Q: The target is a LIM zinc-binding domain-containing protein from Chromadorea, possibly just one domain of it, and the binder is a 94-residue minibinder.

Target: MEHCAAAVDRRLCPHCNGSINDQVRRREIDEDAILALNRLWHPDHFICNACRRPIRQTFQVADNHPYCVHCFASKFNPKCAGCHETLIDSCLLAFDRHWHPRCFCCSTCNMPLPNGEYYVVDDKPYDRDCHWLKRLEKREHMDREKM

Starting design: QLRLYFYVRRKALIIRPGSGRTYSAISGEVVEEVEEVRLENAPEEVFLMVGEEVVPVPRSEVERYERRFREALRAGLSEEEAERLIYEEARRAQ

Co-folded model of the target and the binder:
């Protein structure tokens, strides 16, 4: 574990690229400081790398930059394979892709697939009824090719 | 080309998107960690269809049933006879 006792007697706030005393000349950092990313920060200088607002409660990290939870989700969550919007709420995982439930649809009728159950024909998803019809269509095609 | 007809039923996994560690800005400690979900174990079922009838089969047996179907054709069985033979074998294996 690396010490943030930094050299000691003072830790440098990374945001202001200098001593924490540069922001408050008369005070030490040891009150109301944020300890994050192995550094001490003035509270108003520990900001989300995206929205630029101070982080007060929780955060996540990417590429050594802090993000508030909302911005992290917006920036790094997977995107829906159907509508290409970032997924925030519960989603479906199918065909090695992520989907809004409303975007994961039967290939014939374009209705969302109930309960996430689906039938695969030629690498495409179908609901039960449309799959049945597709299966019969493929059977008839195979019978004609035998003639 | 003559062959048996198989189809697959699957279920999409319902997941919470996103992964990684969430830290407290107050304590600096991890307060939540979510692992990335992988698809490798998504449930699926494979079915052999003959006429209007279906029977589940293990995915690992698909190639064997196809081979036995071709063997039956080479032995002189009609397509209908060969399909029925393989269907009944798969049904008994349940």
């Amino acid at each position: 574990m690396e010490h943030c006792a930094a050299a000691v007697d003072r830790r440098l706030c990374p945001h202001c690229n200098g001593s924490i005393n540069d922001q408050v000349r008369r005070r030490e950092i040891d009150e109301d400081a944020i300890l994050a990313l192995n550094r001490l920060w003035h509270p108003d200088h520990f900001i989300c790398n995206a929205c630029r607002r101070p982080i007060r409660q929780t955060f996540q990290v990417a590429d050594n930059h802090p993000y508030c939870v909302h911005c992290f989700a917006s920036k790094f969550n997977p995107k829906c394979a159907g509508c290409h919007e970032t997924l925030i709420d519960s989603c479906l995982l199918a065909f090695d892709r992520h989907w809004h439930p409303r975007c994961f649809c039967c290939s014939t009728c374009n209705m969302p697939l109930p309960n996430g159950e689906y039938y695969v024909v030629d690498d495409k998803p179908y609901d039960r009824d449309c799959h049945w019809l597709k299966r019969l269509e493929k059977r008839e095609h195979m019978d004609r090719e035998k003639m | 080309q003559l062959r048996l007809y198989f189809y697959v039923r699957r279920k999409a996994l319902i997941i919470r998107p996103g992964s990684g560690r969430t830290y407290s800005a107050i304590s600096g400690e991890v307060v939540e960690e979510v692992e990335e979900v992988r698809l490798e174990n998504a449930p699926e079922e494979v079915f052999l269809m003959v006429g209007e009838e279906v029977v589940p089969v293990p995915r690992s047996e698909v190639e064997r049933y196809e081979r036995r179907f071709r063997e039956a054709l080479r032995a002189g069985l009609s397509e209908e006879e060969a399909e029925r033979l393989i269907y009944e074998e798969a049904r008994r294996a349940q």

How does it sit?

A: Every structure and binding outcome here is computed, not measured. The binder lays strands alongside the target's, with backbone hydrogen bonds from binder R10 to target Y118, L13 to L93, I15 to C91 and Y23 to F59. Binder Y5 and Y7 lie against R135 on a target helix.

Q: The starting design is our template. What about a candidate with I to Q at position 15, A to Y at 25 and E to K at 83?

A: Predicted binding is much weaker, with no reliable pose. In the template, I15 rests against target C91 and L93, A25 meets Q57 and F59, and E83 forms a salt bridge with R139. Lysine could repel that arginine, but no mutation can be singled out.

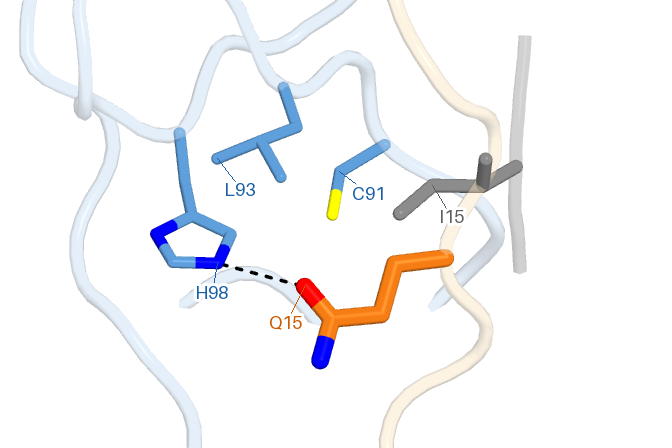
I to Q at position 15 beside target C91, L93 and H98, with the old side chain gray, the new one orange and target residues blue. In every panel, a dashed line is a polar contact in that particular model; the text follows the consensus of the predictions, so the two can differ.

Q: And Y to D at position 5, R to H at 10 and E to T at 79?

A: A large predicted gain, making this the template. Where Y5 leaned on target R135 and K138, D5 forms salt bridges with R135 and R139, plausibly because an acid complements this positive helix. H10 keeps the backbone bond to target Y118 but leaves V120, and T79 gives up the salt bridge to K146. The three mutations share the credit.

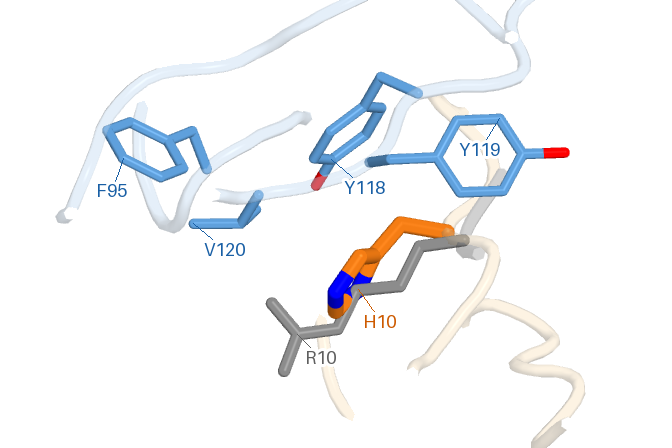
R to H at position 10, with target F95, Y118, Y119 and V120.

Q: L to F at position 13, T to L at 22 and G to W at 51?

A: These are predicted to diminish binding sharply, leaving the placement uncertain. Template L13 sits against target L93, T22 against T58, and G51 just grazes R139. Each replacement is bulkier, so crowding is possible.

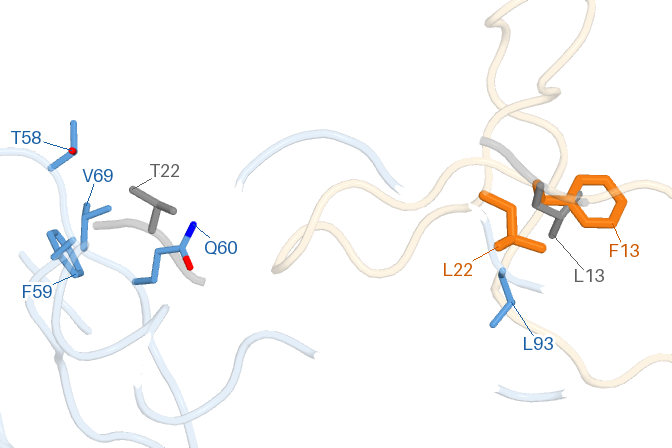
L to F at position 13 and T to L at 22, with target T58, F59, Q60, V69 and L93.

Q: R to D at position 9, Y to Q at 23 and L to F at 39?

A: A large predicted loss, again without a trustworthy pose. D9 puts an acid where R9 paired with target E117, Q23 removes a ring from F59 and V61, and F39 enlarges a side chain lying against target residues 93 to 95. Any could contribute.

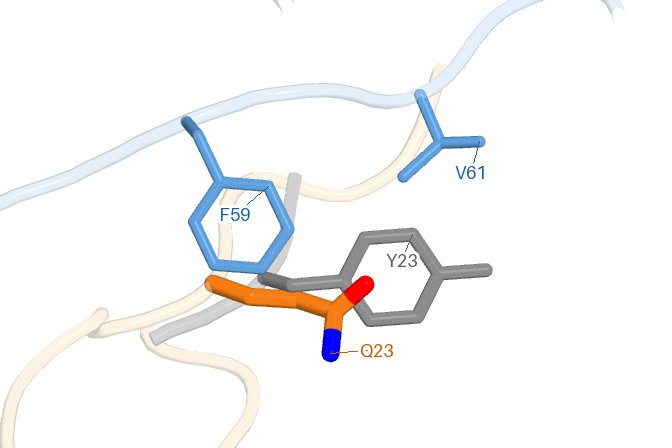
Y to Q at position 23, with target F59 and V61.

Q: Y to F at position 7, I to R at 15 and A to L at 25?

A: Predicted binding is about the same, so the template stays. F7 keeps the tyrosine's contacts with target Y119, H131 and R135. R15 retains the backbone bond to C91 but leaves L93. L25 reaches further, to target F46, I55 and R56, while losing a backbone bond to L35, so gains and losses may cancel.

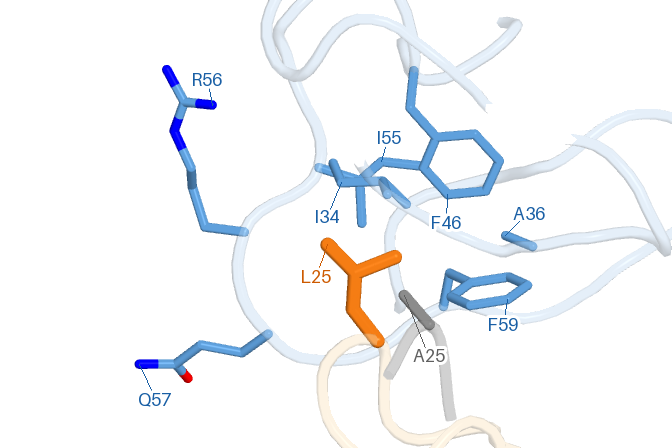
A to L at position 25, with target I34, A36, F46, I55, R56, Q57 and F59.

Q: L to V at position 13 with G to S at 28?

A: Predicted binding is weaker. V13 keeps its backbone bond to target L93 but loses the side-chain contact, perhaps because valine is too short. S28 gains a hydrogen bond to the backbone of target L35, while binder A25 loses its own bond there and its contact with I34.

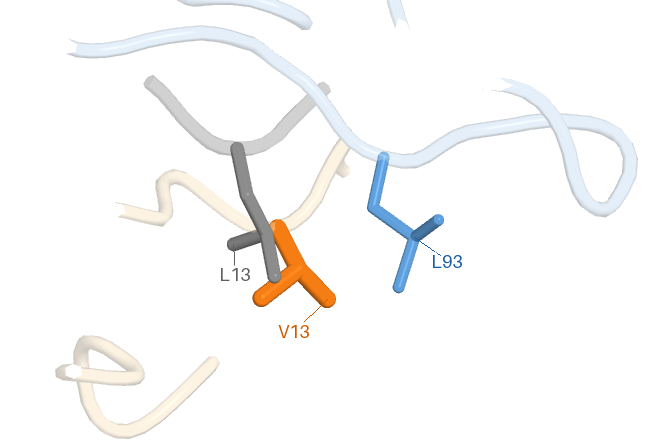
L to V at position 13, with target L93.

Q: D to T at position 5 with R to V at 9?

A: This pair is predicted to diminish binding greatly. T5 only brushes target R135, and V9 still meets Y119 but cannot pair with E117. Both positions lose their salt bridges, which suggests that charge matching matters here.

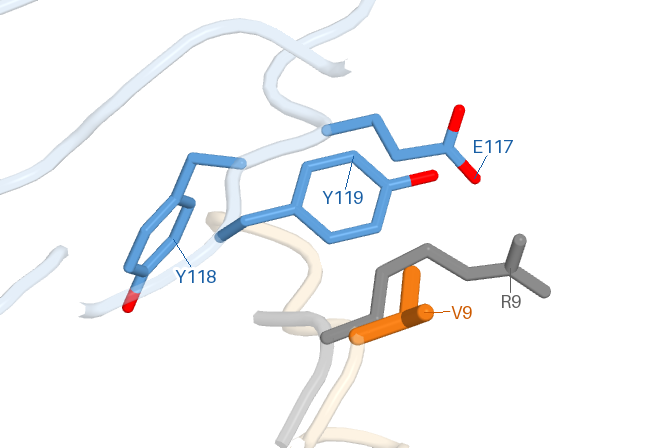
R to V at position 9, with target E117, Y118 and Y119.

Q: D to Q at position 5 with H to M at 10?

A: Predicted binding is far weaker. Neutral Q5 forms no salt bridges and scarcely reaches target R139, whereas M10 meets Y118 as histidine did. The missing charge is the likelier cause, though binder K11 and A25 also lose hydrogen bonds to target N115 and L35.

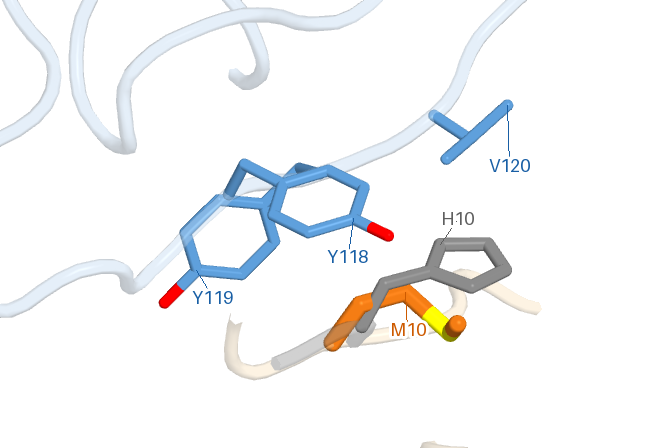
H to M at position 10, with target Y118, Y119 and V120.

Q: D to W at position 5 with K to R at 11?

A: A predicted loss. W5 spreads over target R135, L136 and R139, while R11 trades a hydrogen bond to the N115 backbone for a salt bridge with E117. Apparently these contacts do not replace the ones given up.

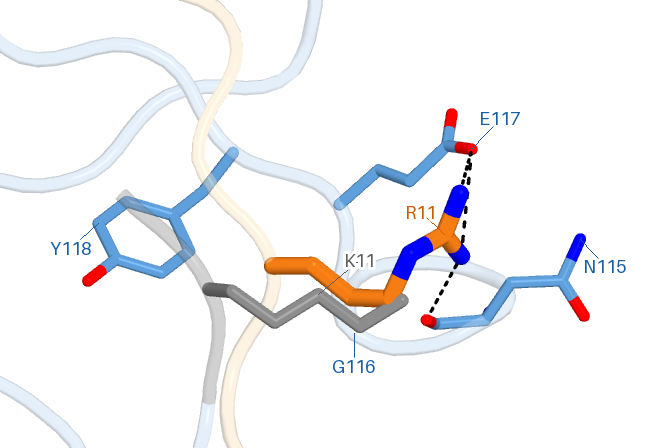
K to R at position 11, with target N115, G116, E117 and Y118.

Q: Y to L at position 7, P to K at 17 and L to I at 39?

A: Predicted binding is weaker. L7 no longer reaches target R135, K17 loses L87 from the loop surface that proline covered, and I39 has no lasting hold on target residues 93 to 95. The combined loss of packing may explain it.

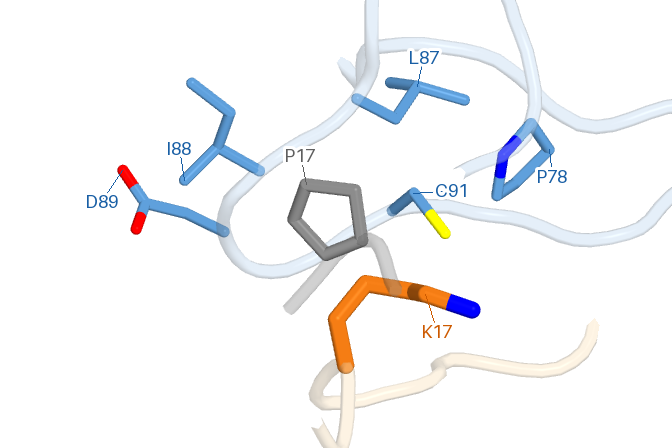
P to K at position 17, with the old binder laid onto the new pose and target P78, L87, I88, D89 and C91 drawn.

Q: D to E at position 5 with V to I at 37?

A: Predicted binding is essentially unchanged, and the template stands. E5 preserves the salt bridges to target R135 and R139, suggesting that charge matters more than length. I37 touches target L93 more lightly than valine did.

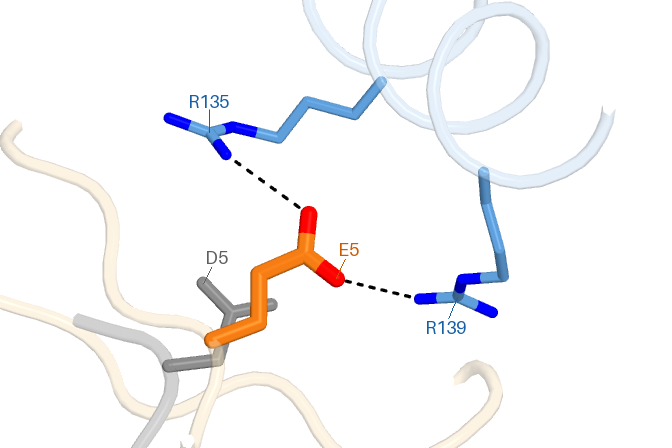
D to E at position 5, with target R135 and R139.

Q: Y to F at position 7 with I to R at 15, leaving A25 alone?

A: There is no real predicted change, so neither is kept. F7 again meets target Y119, H131 and R135, so the hydroxyl looks dispensable. R15 keeps its backbone bond to C91 and now lies against L93 rather than both, perhaps using its long hydrocarbon stem.

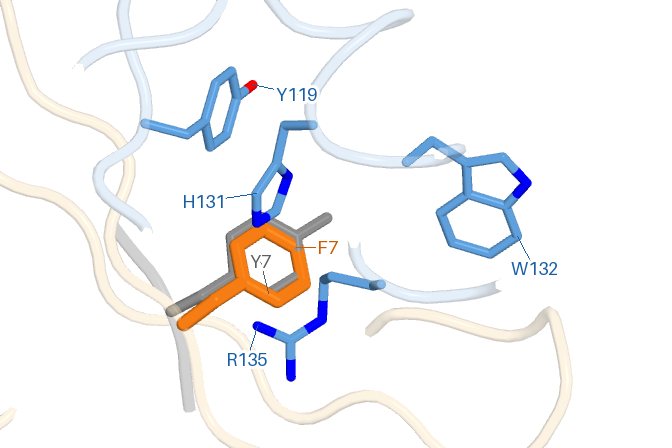
Y to F at position 7, with target Y119, H131, W132 and R135.

Q: D to E at position 5 with A to F at 25?

A: These are predicted to diminish binding. E5 keeps its salt bridges and was tolerated earlier, pointing toward F25. The ring reaches target F46, I55 and R56 but loses F59 and the L35 backbone bond. Leucine also lost that bond yet kept F59, so the rigid ring may fit less well.

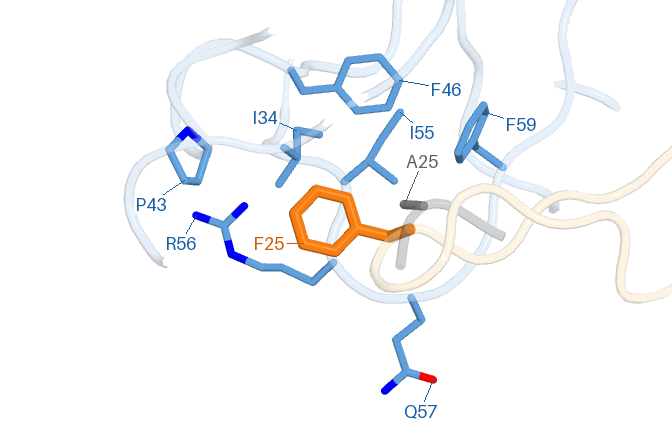
A to F at position 25, with target I34, P43, F46, I55, R56, Q57 and F59.

Q: K to Y at position 11 with I to T at 26?

A: Predicted binding is stronger, and this becomes the template. Y11 lies against target E117 and hydrogen-bonds to it, while binder N41 takes up a bond to the N115 backbone, which K11 previously held. Position 26 makes only glancing contact before and after, so tyrosine is the likelier contributor.

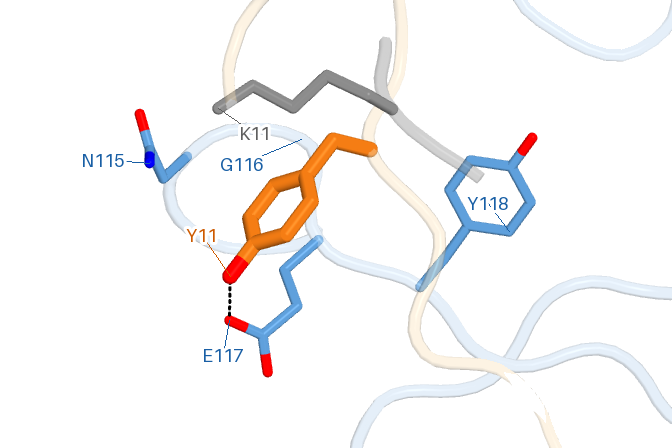
K to Y at position 11, with target N115, G116, E117 and Y118.

Q: H to R at position 10, Y to K at 11 and I to R at 15?

A: A large predicted loss. R10 regains target V120, but K11 only skims E117, and R15 gives up side-chain contact with C91 and H98. Since R15 was tolerated before, the reversions at 10 and 11 are more suspect.

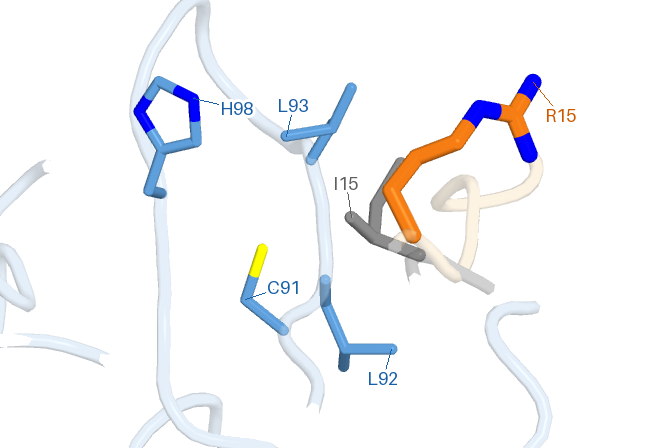
I to R at position 15, with target C91, L92, L93 and H98.

Q: Y to N at position 11 with I to T at 14?

A: Predicted binding is weaker. N11 loses the hydrogen bond and close contact with target E117, probably because it is shorter and lacks a ring. Position 14 stays peripheral, near target C91 and L92, though neighbouring binder I15 loses L93.

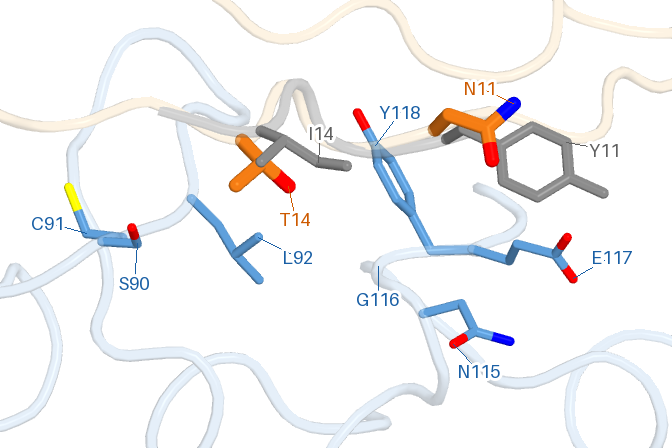
Y to N at position 11 and I to T at 14, with target S90, C91, L92, N115, G116, E117 and Y118.

Q: Which design comes out best?

A: The one carrying Y to D at position 5, R to H at 10, K to Y at 11, I to T at 26 and E to T at 79. Its predicted binding is far stronger than the start's, with a confidently modelled interface.

Final design: QLRLDFYVRHYALIIRPGSGRTYSATSGEVVEEVEEVRLENAPEEVFLMVGEEVVPVPRSEVERYERRFREALRAGLSTEEAERLIYEEARRAQ

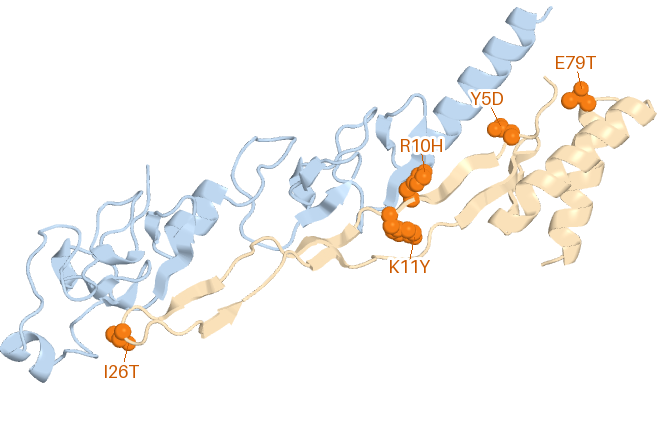
The whole final complex, with the target pale blue, the binder pale orange and side chains that differ from the start as orange spheres.

Q: What does this target want from a binder?

A: The predictions favor backbone pairing through binder positions 10, 13, 15 and 23. They favor D or E at 5 near target R135 and R139, an aromatic ring at 7, and R9 and Y11 beside target E117. H10 belongs to the best combination, though its effect is never isolated. L13 against target L93, P17 on the adjacent loop and Y23 over F59 and V61 are worth retaining, while 15 tolerates I or R and 25 tolerates A or L.

The predictions argue against neutral residues at 5, shorter side chains at 11 or 13, and aromatic bulk at 25. Every candidate combines mutations, so these preferences remain inferences.